# Tuning an antibody Fv against a fungal histone deacetylase interacting domain

The target comes from a histone deacetylase interacting domain-containing protein of Basidiomycota: MATLNVKDALSYLDQVKVQFAEHPDVYNRFLDIMKDFKSQTIDTPGVIERVSTLFRGHPSLIQGFNTFLPPGYRIERPAALASPAQSTG

The starting antibody Fv is: VH: QVQLQQPGAELVRPGASVKLSCKASGYTFTDFYINWFKQRPDQGLEWIGRIDPEDGNTHYNQKFKDKAILTVDRSSSTAYMQLSSLTSEDSAVYYCTRQPIKDFTEDYFDYWGQGTSVTVSS VL: DVVMTQTPLSLPVSLGDQASISCRSSQTSLFMEHLLHLHWYLQKPGQSPKLLIYKTLYRYSGVPDRFSGSGSGTDFTLKISRVEAEDLGVYFCSQAGTTPPTFGGGTKLEIK

Co-folded model of the target and the binder:
Amino acid sequence: MATLNVKDALSYLDQVKVQFAEHPDVYNRFLDIMKDFKSQTIDTPGVIERVSTLFRGHPSLIQGFNTFLPPGYRIERPAALASPAQSTG
Amino acid sequence: QVQLQQPGAELVRPGASVKLSCKASGYTFTDFYINWFKQRPDQGLEWIGRIDPEDGNTHYNQKFKDKAILTVDRSSSTAYMQLSSLTSEDSAVYYCTRQPIKDFTEDYFDYWGQGTSVTVSS
Amino acid sequence: DVVMTQTPLSLPVSLGDQASISCRSSQTSLFMEHLLHLHWYLQKPGQSPKLLIYKTLYRYSGVPDRFSGSGSGTDFTLKISRVEAEDLGVYFCSQAGTTPPTFGGGTKLEIK
């Protein structure tokens, strides 16, 4: 199967940081969502909702986040954000 | 120097309670969870729970929710675990260890106390 | 709970041998597929655990380069290229990607 490794995960986190370089509050909120999940302050549906909201307008980041979700918890709504006008690149 | 200081041993009677301490030094106490582990001879490590020293929020292993109470005293940078209704099954070495709060990618336990050996004996 | 299964339970070696310890996770966590939450510890008799390898791959400060980690999916490996006397003890893998954090049952590295 896919040979994902630690470097792939760290590369995604760097992608998020770079995407929001002009909005570090957004990046910090992402880190807070992850901390809350690991402490069980929120559950997996809560993570999905908060990440989807936080990354609204950034479908590639939402799809990239799916690689961190266990089987059965994939975010399925990026199709609306991947309209033909957005998918030419 | 980061240190988590625990007393070496406690001898207690069945049915009693004991309060174990874990004094932190050499770092900002509120930047790290304090986690507690139980280890019986020839056994692996079993997670009891963790406490956030900033606000006192706790998370417990379901197995220990009626056995352990975690608290902190921020003024002395000390975490505590009270074990109640002790039986011989509670005889073990108990460790405290720290875990970073802010960086979710740094969730390993890098500094451990030396452990407190609890012996429950009638 | 995520069960971490280590093999072997006991690994007798001669000094200078290569050693390889396996760890398997019973399920994935939020980040387990990306190996961020798999760590290795060494516990010597009478001592607390000491961190060796974090995030599957990285040696903690002061850990000799004869230790290396690898893994993918749910399968993880710790290797020691040339065992020295100071390496003897019980090795644990752990996951911390979901609560409760869990440890493997341990692998005792001992002299033949």
């Amino acid at each position: 199967m896919a040979t994902l490794n630690v470097k792939d995960a760290l590369s995604y986190l760097d992608q998020v940081k770079v995407q929001f370089a002009e909005h570090p509050d957004v990046y910090n909120r992402f880190l807070d969502i992850m901390k809350d999940f690991k402490s069980q302050t929120i559950d997996t549906p809560g993570v999905i909702e908060r990440v989807s909201t936080l990354f609204r307008g950034h479908p590639s980041l939402i799809q990239g986040f799916n690689t961190f979700l266990p089987p059965g918890y994939r975010i399925e709504r990026p199709a609306a954000l991947a309209s033909p006008a957005q998918s030419t690149g | 120097q980061v240190q988590l200081q625990q007393p070496g041993a406690e001898l207690v009677r069945p049915g009693a309670s004991v309060k174990l301490s874990c004094k932190a030094s050499g770092y900002t106490f509120t930047d790290f969870y304090i986690n507690w582990f139980k280890q019986r001879p020839d056994q692996g490590l079993e997670w009891i729970g963790r406490i956030d020293p900033e606000d006192g929020n706790t998370h417990y292993n379901q197995k220990f929710k009626d056995k352990a109470i975690l608290t902190v005293d921020r003024s002395s940078s000390t975490a505590y675990m009270q074990l109640s209704s002790l039986t011989s099954e509670d005889s073990a070495v108990y460790y405290c260890t720290r875990q970073p709060i802010k960086d979710f990618t740094e969730d390993y336990f890098d500094y451990w106390g030396q452990g407190t050996s609890v012996t429950v004996s009638s | 709970d995520v069960v971490m299964t280590q093999t072997p339970l006991s690994l007798p070696v001669s000094l200078g041998d290569q050693a390889s310890i396996s760890c398997r996770s019973s399920q994935t966590s939020l980040f387990m597929e990306h190996l961020l939450h798999l760590h290795w510890y060494l516990q010597k008799p009478g001592q607390s655990p000491k961190l060796l390898i974090y995030k599957t791959l990285y040696r903690y400060s002061g850990v000799p380069d004869r230790f290396s980690g690898s893994g993918s999916g749910t399968d993880f490996t710790l290797k020691i290229s040339r065992v020295e006397a100071e390496d003897l003890g019980v090795y644990f893998c752990s996951q911390a990607g979901t609560t409760p954090p869990t440890f493997g049952g341990g692998t005792k590295l001992e002299i033949k």

The site is a largely helical, hydrophobic surface running from Val6, Ala9 and Leu10 past Met34 and Phe37 to Phe68, with Lys38 adding a charge. CDR-L1 covers much of it, while CDR-L2 meets Val6 and CDR-H3 and CDR-L3 reach Lys38. Binder residues are marked VH or VL and numbered sequentially along each chain; unmarked residues belong to the target.

Every structure and effect described here comes from computational prediction, and none has been measured.

## 1. VH F104W

VH Phe104, in CDR-H3, rests against Leu13, Leu31, Met34 and Lys38, and its backbone hydrogen-bonds to Lys38. Is there any predicted binding penalty from F104W?

Yes, a penalty. The variant cannot be placed reliably on the target. Tryptophan's larger double ring may not fit a space that suits phenylalanine.

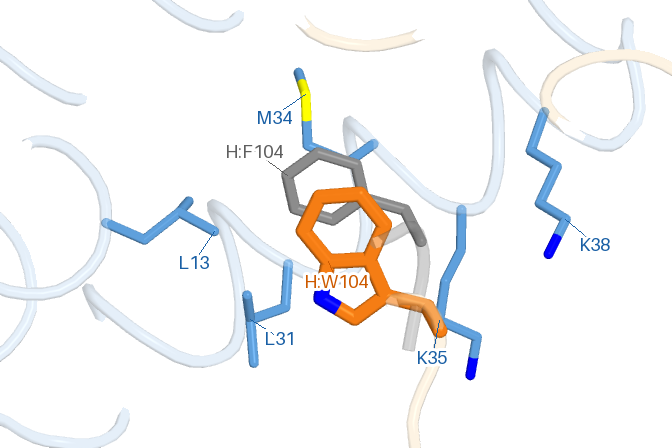
VH F104W beside target Leu13, Leu31, Met34 and Lys38, with the old side chain gray, the new one orange and the target's residues blue. Here and below, any dashes link polar atoms that lie close in one sampled model; some don't hold up in repeat predictions, and the text doesn't count them.

## 2. VL Y58R

VL Tyr58, in CDR-L2, lies against Val6. Is the Y58R variant predicted to be better, worse or tied with the current lead?

Worse. No dependable binding pose emerges. A flexible, charged arginine is probably a poor substitute for an aromatic ring against valine.

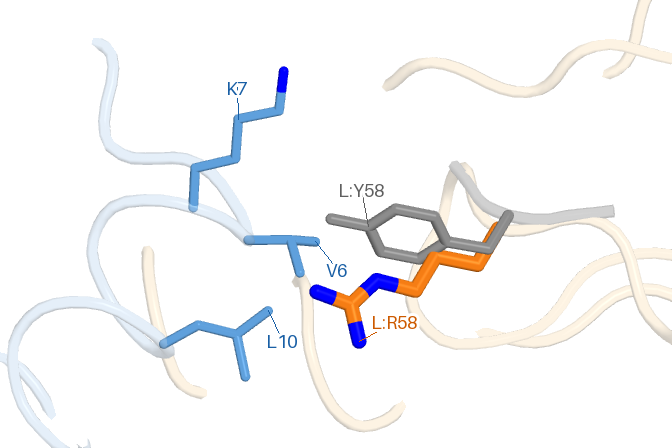
VL Y58R, overlaid on the earlier design's pose, near Val6, Lys7 and Leu10.

## 3. VL T56L

VL Thr56, in CDR-L2, only grazes Val6. True or false: the T56L variant is predicted to bind less tightly than the current lead?

False; modelled binding is roughly equal. The leucine packs against Val6, but VL Leu30 loses Leu69, so gain and loss may cancel. The mutation is not kept.

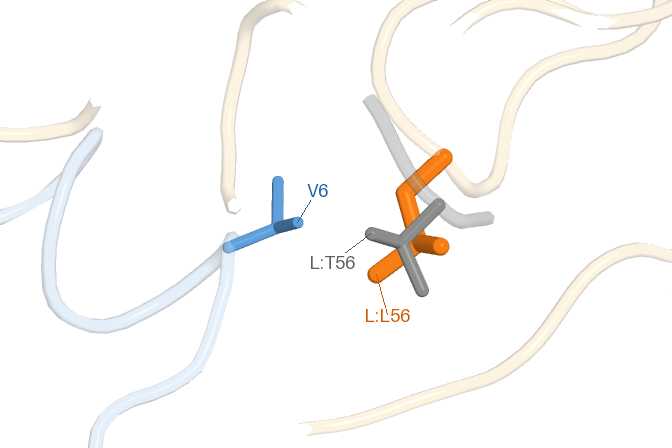
VL T56L next to Val6.

## 4. VL L30A + T56A + L57F

VL Leu30, in CDR-L1, contacts Phe37 and Leu69. VL Leu57 leans on Val6, which VL Thr56 brushes. Does L30A + T56A + L57F outperform the current lead in predicted binding?

No, it underperforms, and its position on the target is uncertain. Shortening VL Leu30 plausibly removes useful hydrophobic contact, but any of the three mutations could be responsible.

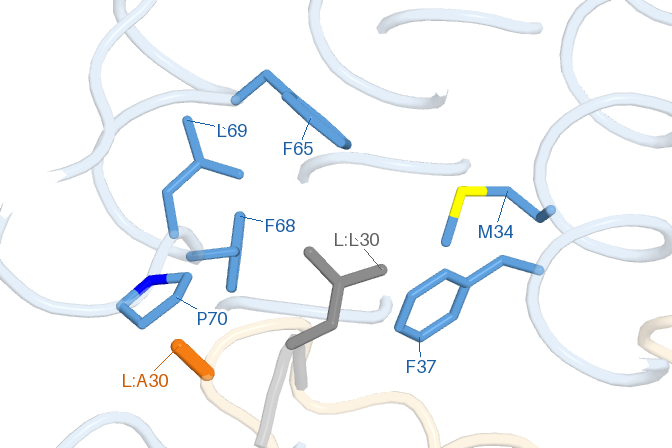
VL L30A among Met34, Phe37, Phe65, Phe68 and Leu69.

## 5. VH D107Q + VL K55L

VH Asp107, in CDR-H3, forms a salt bridge with Lys38, and VL Lys55, in CDR-L2, lies against Val6. Does D107Q + K55L carry a predicted binding penalty?

None, and no bonus either. Both new side chains hardly reach their partners, and VH Phe104 loses its backbone hydrogen bond. Meanwhile VL Phe31 gains Tyr12, Phe30 and Phe65, which may compensate. The current lead stays.

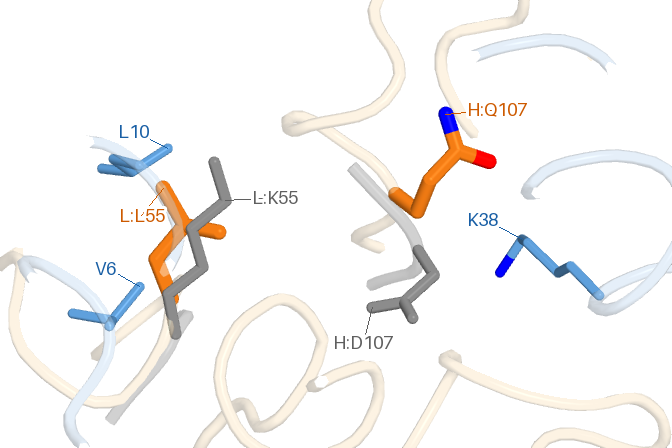
VH D107Q + VL K55L with Val6, Leu10 and Lys38.

## 6. VL L36A + Y58G

VL Leu36, in CDR-L1, covers Ala9 and Leu10, while VL Tyr58 meets Val6. Which label fits the prediction for L36A + Y58G: better, worse or tie?

Worse. The complex has no trustworthy arrangement. Both mutations strip side-chain bulk from the target's first helix, probably leaving it poorly covered, though their shares cannot be separated.

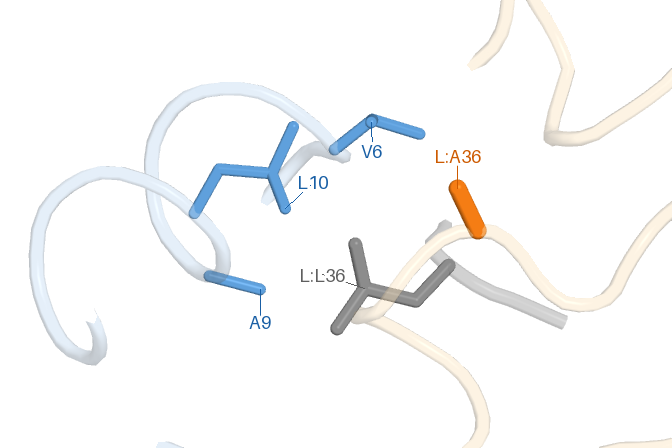
VL L36A facing Val6, Ala9 and Leu10.

## 7. VH I101L + D107Q + VL S29N

VH Ile101, in CDR-H3, skims Lys35, VH Asp107 pairs with Lys38, and VL Ser29, in CDR-L1, skims Pro70. True or false: I101L + D107Q + S29N is expected to bind less tightly than the current lead?

True, it is predicted to bind less tightly. With no reliable pose and three simultaneous mutations, the contacts cannot explain why.

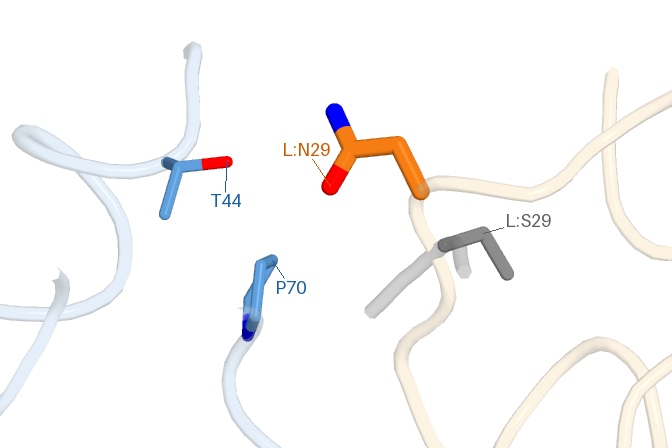
VL S29N near Thr44 and Pro70.

## 8. VL F31L + T98R

VL Phe31, in CDR-L1, sits against Met34 and Phe68. VL Thr98, in CDR-L3, has no steady target contact. Is it correct to say that F31L + T98R outperforms the current lead in predicted binding?

Correct, and it becomes the current lead. VL Leu31 packs against Phe68 and forms a backbone-to-backbone hydrogen bond with it. VL Arg98 hydrogen-bonds to the backbone of Phe37 and Ile42 and lies along Phe37 and Gln40. VL Met32 also gains Leu13 and Phe65.

Arginine's reach and hydrogen-bond donors suit exposed backbone carbonyls, and the smaller leucine may let CDR-L1 settle closer. Either or both could account for the gain.

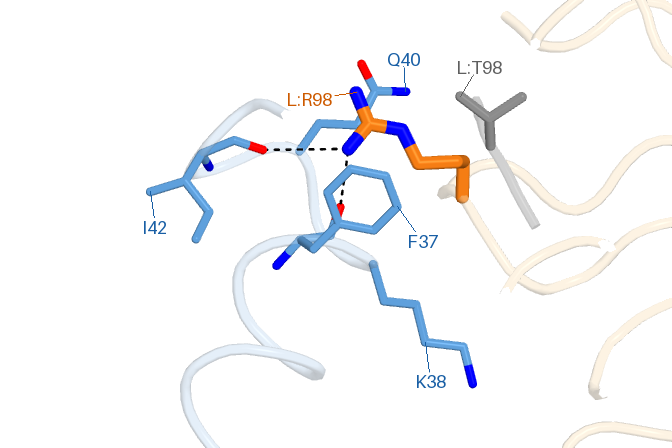
VL T98R beside Phe37, Lys38, Gln40 and Ile42.

## 9. VL M32L + R98Q

VL Met32, in CDR-L1, nestles among Tyr12, Leu13, Phe65 and Phe68, while VL Arg98 bonds to the backbone of Phe37 and Ile42. Any predicted binding penalty from M32L + R98Q?

Yes, a penalty. VL Leu32 contacts just Ala9 and Phe68. VL Gln98 still touches Phe37 but makes neither hydrogen bond, perhaps because it is too short. Either loss could matter.

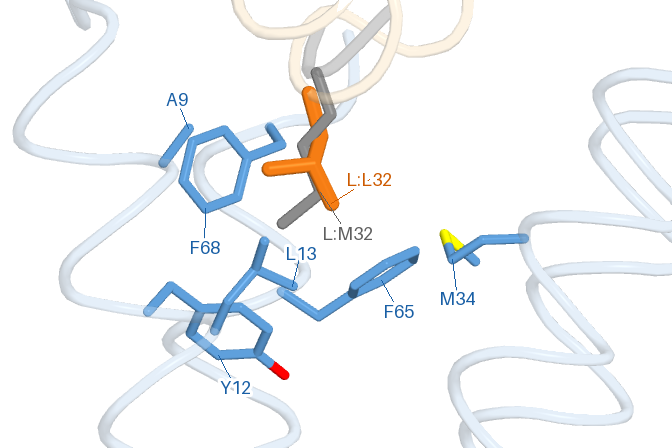
VL M32L among Ala9, Tyr12, Leu13, Phe65 and Phe68.

## 10. VL S29V + M32R + Y58V

VL Ser29 lightly touches Phe37, Thr44, Leu69 and Pro70. VL Met32 occupies its largely aromatic pocket, and VL Tyr58 now covers Val6 and Leu10. Is S29V + M32R + Y58V predicted to be better, worse or tied?

Far worse, with no convincing pose. Putting arginine's charge into a hydrophobic pocket is a likely cause, although both valines may contribute.

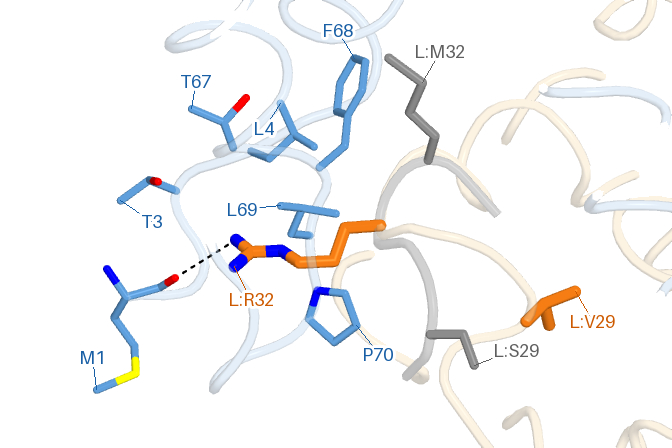
VL M32R and S29V with Leu4, Thr67, Phe68, Leu69 and Pro70.

## 11. VL M32L

VL Met32 contacts Tyr12, Leu13, Phe65 and Phe68. True or false: M32L alone is predicted to bind less tightly than the current lead?

False; computed binding is about the same, and the mutation is not kept. The leucine touches Ala9 and Phe68, apparently enough hydrophobic contact to stand in for methionine. This points to R98Q as the problem in step 9, and so to the value of VL Arg98.

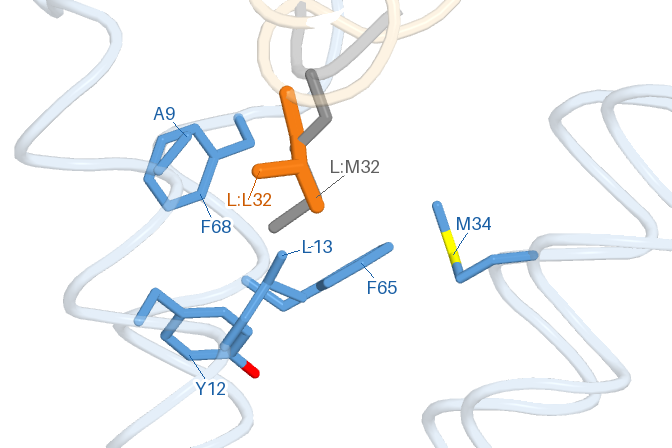
VL M32L alone, with Ala9, Tyr12, Leu13, Phe65 and Phe68.

## 12. VL S29Q

VL Ser29 makes only glancing contact with Phe37, Thr44, Leu69 and Pro70. Does S29Q outperform the current lead in predicted binding?

No, it is on par. The glutamine hydrogen-bonds to Thr44's side chain and backbone, while VL Met32 loses Leu13. Such bonds may add little when they merely replace bonds to water. The serine stays.

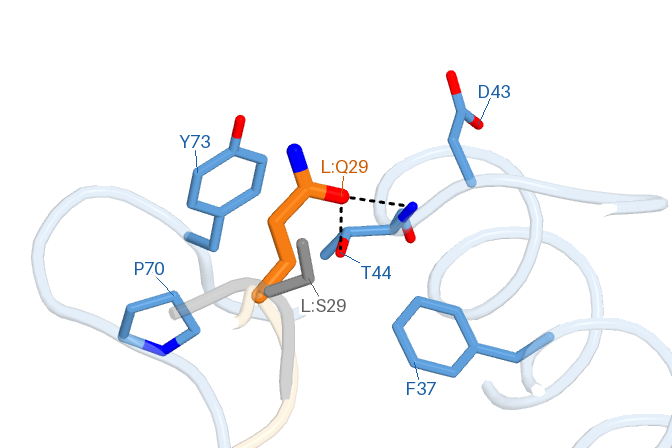
VL S29Q near Phe37, Asp43, Thr44 and Pro70.

## 13. VH D107Q

VH Asp107 both packs against Lys38 and forms a salt bridge with it. Is there any predicted binding penalty from D107Q alone?

None; it is a bonus, and the variant becomes the current lead. The glutamine hydrogen-bonds to Lys38. VL Leu30 gains Met34, VL Leu36 gains Leu13 and VL Leu57 gains Lys7, while VH Phe104 loses Leu13 and its backbone hydrogen bond.

A neutral partner may satisfy the lysine while letting VL sit more snugly. The same mutation brings no gain in steps 5 and 7, so its benefit seems to depend on the residues that accompany it.

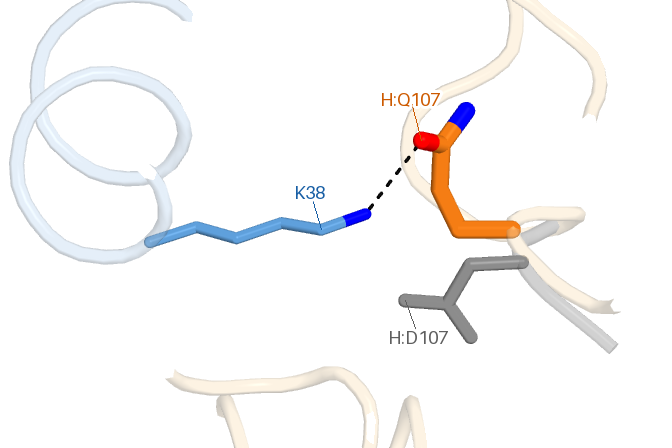
VH D107Q beside Lys38.

## 14. VL M32Y + T99W

VL Met32 now contacts Tyr12, Leu13, Phe30 and Phe68. VL Thr99, in CDR-L3, hydrogen-bonds to the backbone of Lys38 through both side chain and backbone, and its backbone also bonds to Gln40. How does M32Y + T99W fare in prediction: better, worse or tie?

Far worse. The variant finds no reliable placement. Tyrosine may crowd the pocket, and tryptophan replaces a small hydroxyl-bearing side chain with a bulky ring; neither is tested alone.

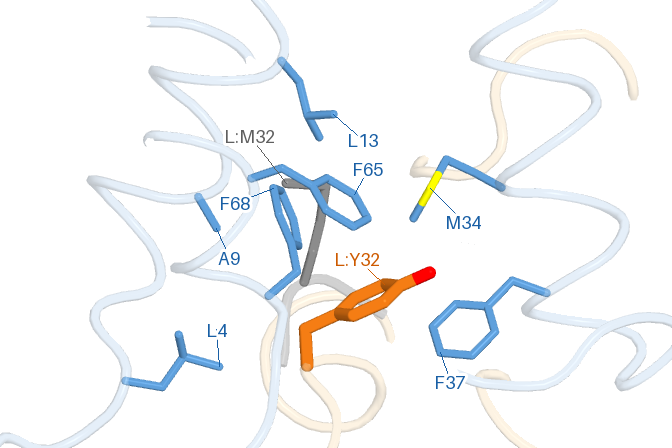
VL M32Y among Ala9, Leu13, Met34, Phe65 and Phe68.

## 15. VH T105L + VL M32L + T56M

VH Thr105, in CDR-H3, touches Leu10. VL Met32 lies among Tyr12, Leu13, Phe30 and Phe68, and VL Thr56 now rests on Val6. True or false: T105L + M32L + T56M is predicted to bind less tightly than the current lead?

False; it is predicted to bind more tightly and becomes the current lead. VH Leu105 packs against Leu10, VL Leu32 reaches Ala9, Tyr12, Phe30, Phe65 and Phe68, and VL Met56 only brushes Val6. VL Leu31 gains Leu4, while VL Ser29 loses Phe37 and VL Leu35 loses Val6.

A better hydrophobic fit is plausible, but no single mutation can take the credit. M32L alone only ties in step 11.

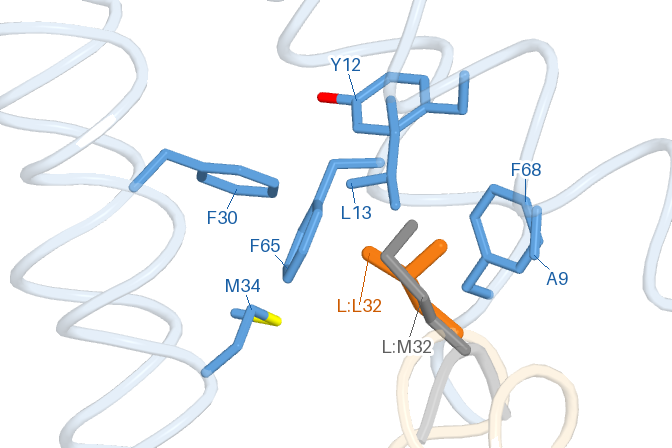
VL M32L among Ala9, Tyr12, Phe30, Phe65 and Phe68.

## 16. VL L30S

VL Leu30 is now surrounded by Met34, Phe37, Val47 and Phe65. Is it correct to say that L30S outperforms the current lead in predicted binding?

Incorrect; it falls far short, and no credible pose remains. A small, polar serine probably leaves this hydrophobic hollow unfilled. This single mutation marks VL Leu30 as a likely anchor, consistent with step 4.

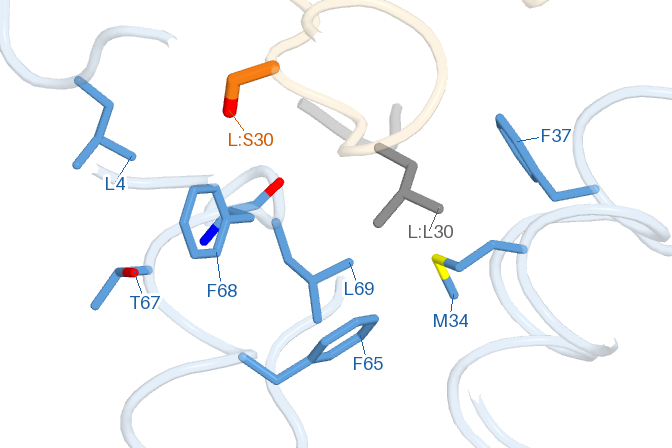
VL L30S, overlaid on the earlier design's pose, near Met34, Phe37, Phe65 and Phe68.

## 17. VL L57A + T99L

VL Leu57 lies against Val6 and Lys7, and VL Thr99 hydrogen-bonds with Lys38 and Gln40. Any predicted binding penalty from L57A + T99L?

Yes, a large one, and the binding arrangement becomes uncertain. Alanine offers the first helix less surface, and leucine lacks threonine's hydrogen-bonding hydroxyl. Either could explain the drop.

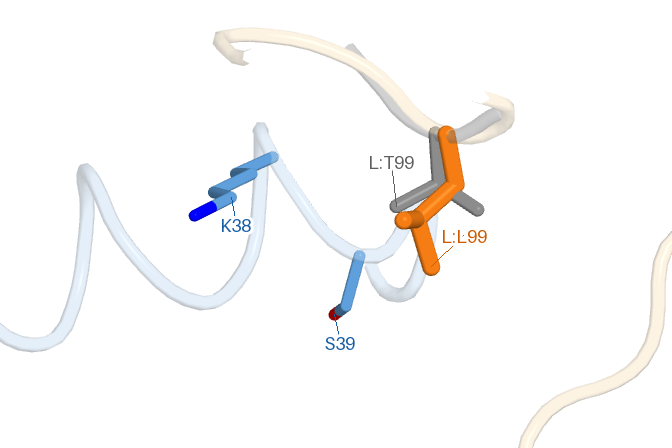
VL T99L, overlaid on the earlier design's pose, beside Lys38 and Ser39.

## 18. VH K102R + VL S29V + A96N

VH Lys102, in CDR-H3, grazes Lys35, and VL Ala96, in CDR-L3, grazes Lys38. VL Ser29 now touches and hydrogen-bonds to Thr44. Is K102R + S29V + A96N predicted to be better, worse or tied?

Far worse, without a dependable pose. Valine cannot make serine's side-chain hydrogen bond, and the other two mutations add bulk near target lysines, but the cause is unresolved.

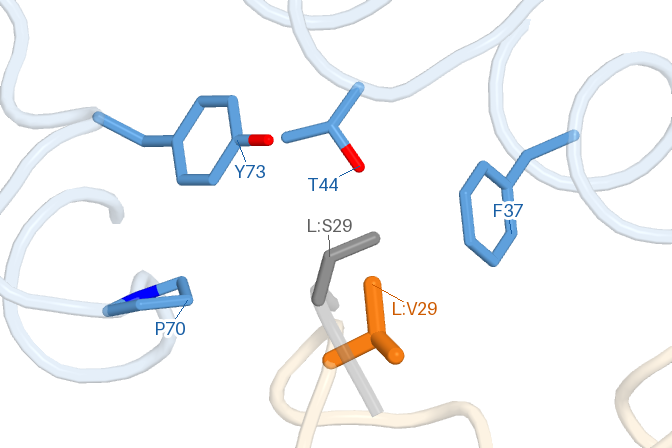
VL S29V, overlaid on the earlier design's pose, near Phe37, Thr44 and Pro70.

## What does this target want from a binder?

The best design is the one from step 15, carrying VH T105L + D107Q and VL F31L + M32L + T56M + T98R. It is predicted to bind far better than the start, with a confidently modelled interface.

Its sequence is: VH: QVQLQQPGAELVRPGASVKLSCKASGYTFTDFYINWFKQRPDQGLEWIGRIDPEDGNTHYNQKFKDKAILTVDRSSSTAYMQLSSLTSEDSAVYYCTRQPIKDFLEQYFDYWGQGTSVTVSS VL: DVVMTQTPLSLPVSLGDQASISCRSSQTSLLLEHLLHLHWYLQKPGQSPKLLIYKMLYRYSGVPDRFSGSGSGTDFTLKISRVEAEDLGVYFCSQAGRTPPTFGGGTKLEIK

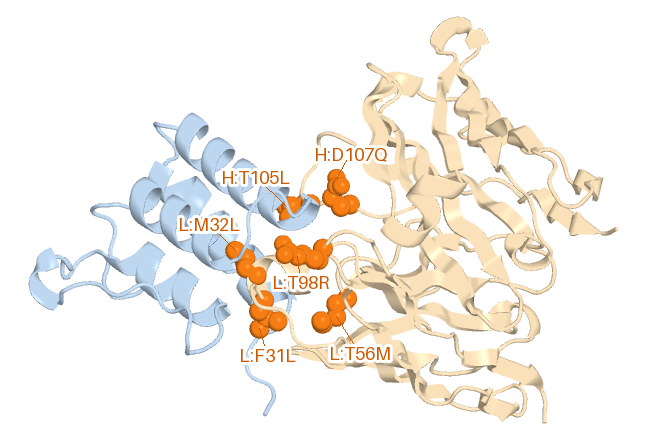
The whole final complex, with the target pale blue, the binder pale orange and side chains that differ from the start shown as orange spheres.

The predictions favor a hydrophobic CDR-L1 at the center. VL Leu30 fills the hollow formed by Met34, Phe37, Val47 and Phe65, with the clearest evidence of any anchor. VL Leu31 holds Phe68, and VL position 32 accepts leucine or methionine among the target's aromatic rings. VH Phe104 covers Leu31, Met34 and Lys35, while VL Leu35, Leu36, Leu57 and Tyr58 and VH Leu105 cover the first helix.

Around that core, they favor hydrogen bonds: VL Arg98 to the Phe37 backbone, VL Thr99 to Lys38 and Gln40, and neutral VH Gln107 to Lys38. VL position 29 takes a polar serine or glutamine beside Thr44.

They disfavor serine at VL 30, tryptophan at VH 104, arginine at VL 58 and probably glutamine at VL 98. Arginine or tyrosine at VL 32, bulky residues at VL 99, valine at VL 29 and alanine at VL 36 or 57 also look risky, though they are tested only in combinations.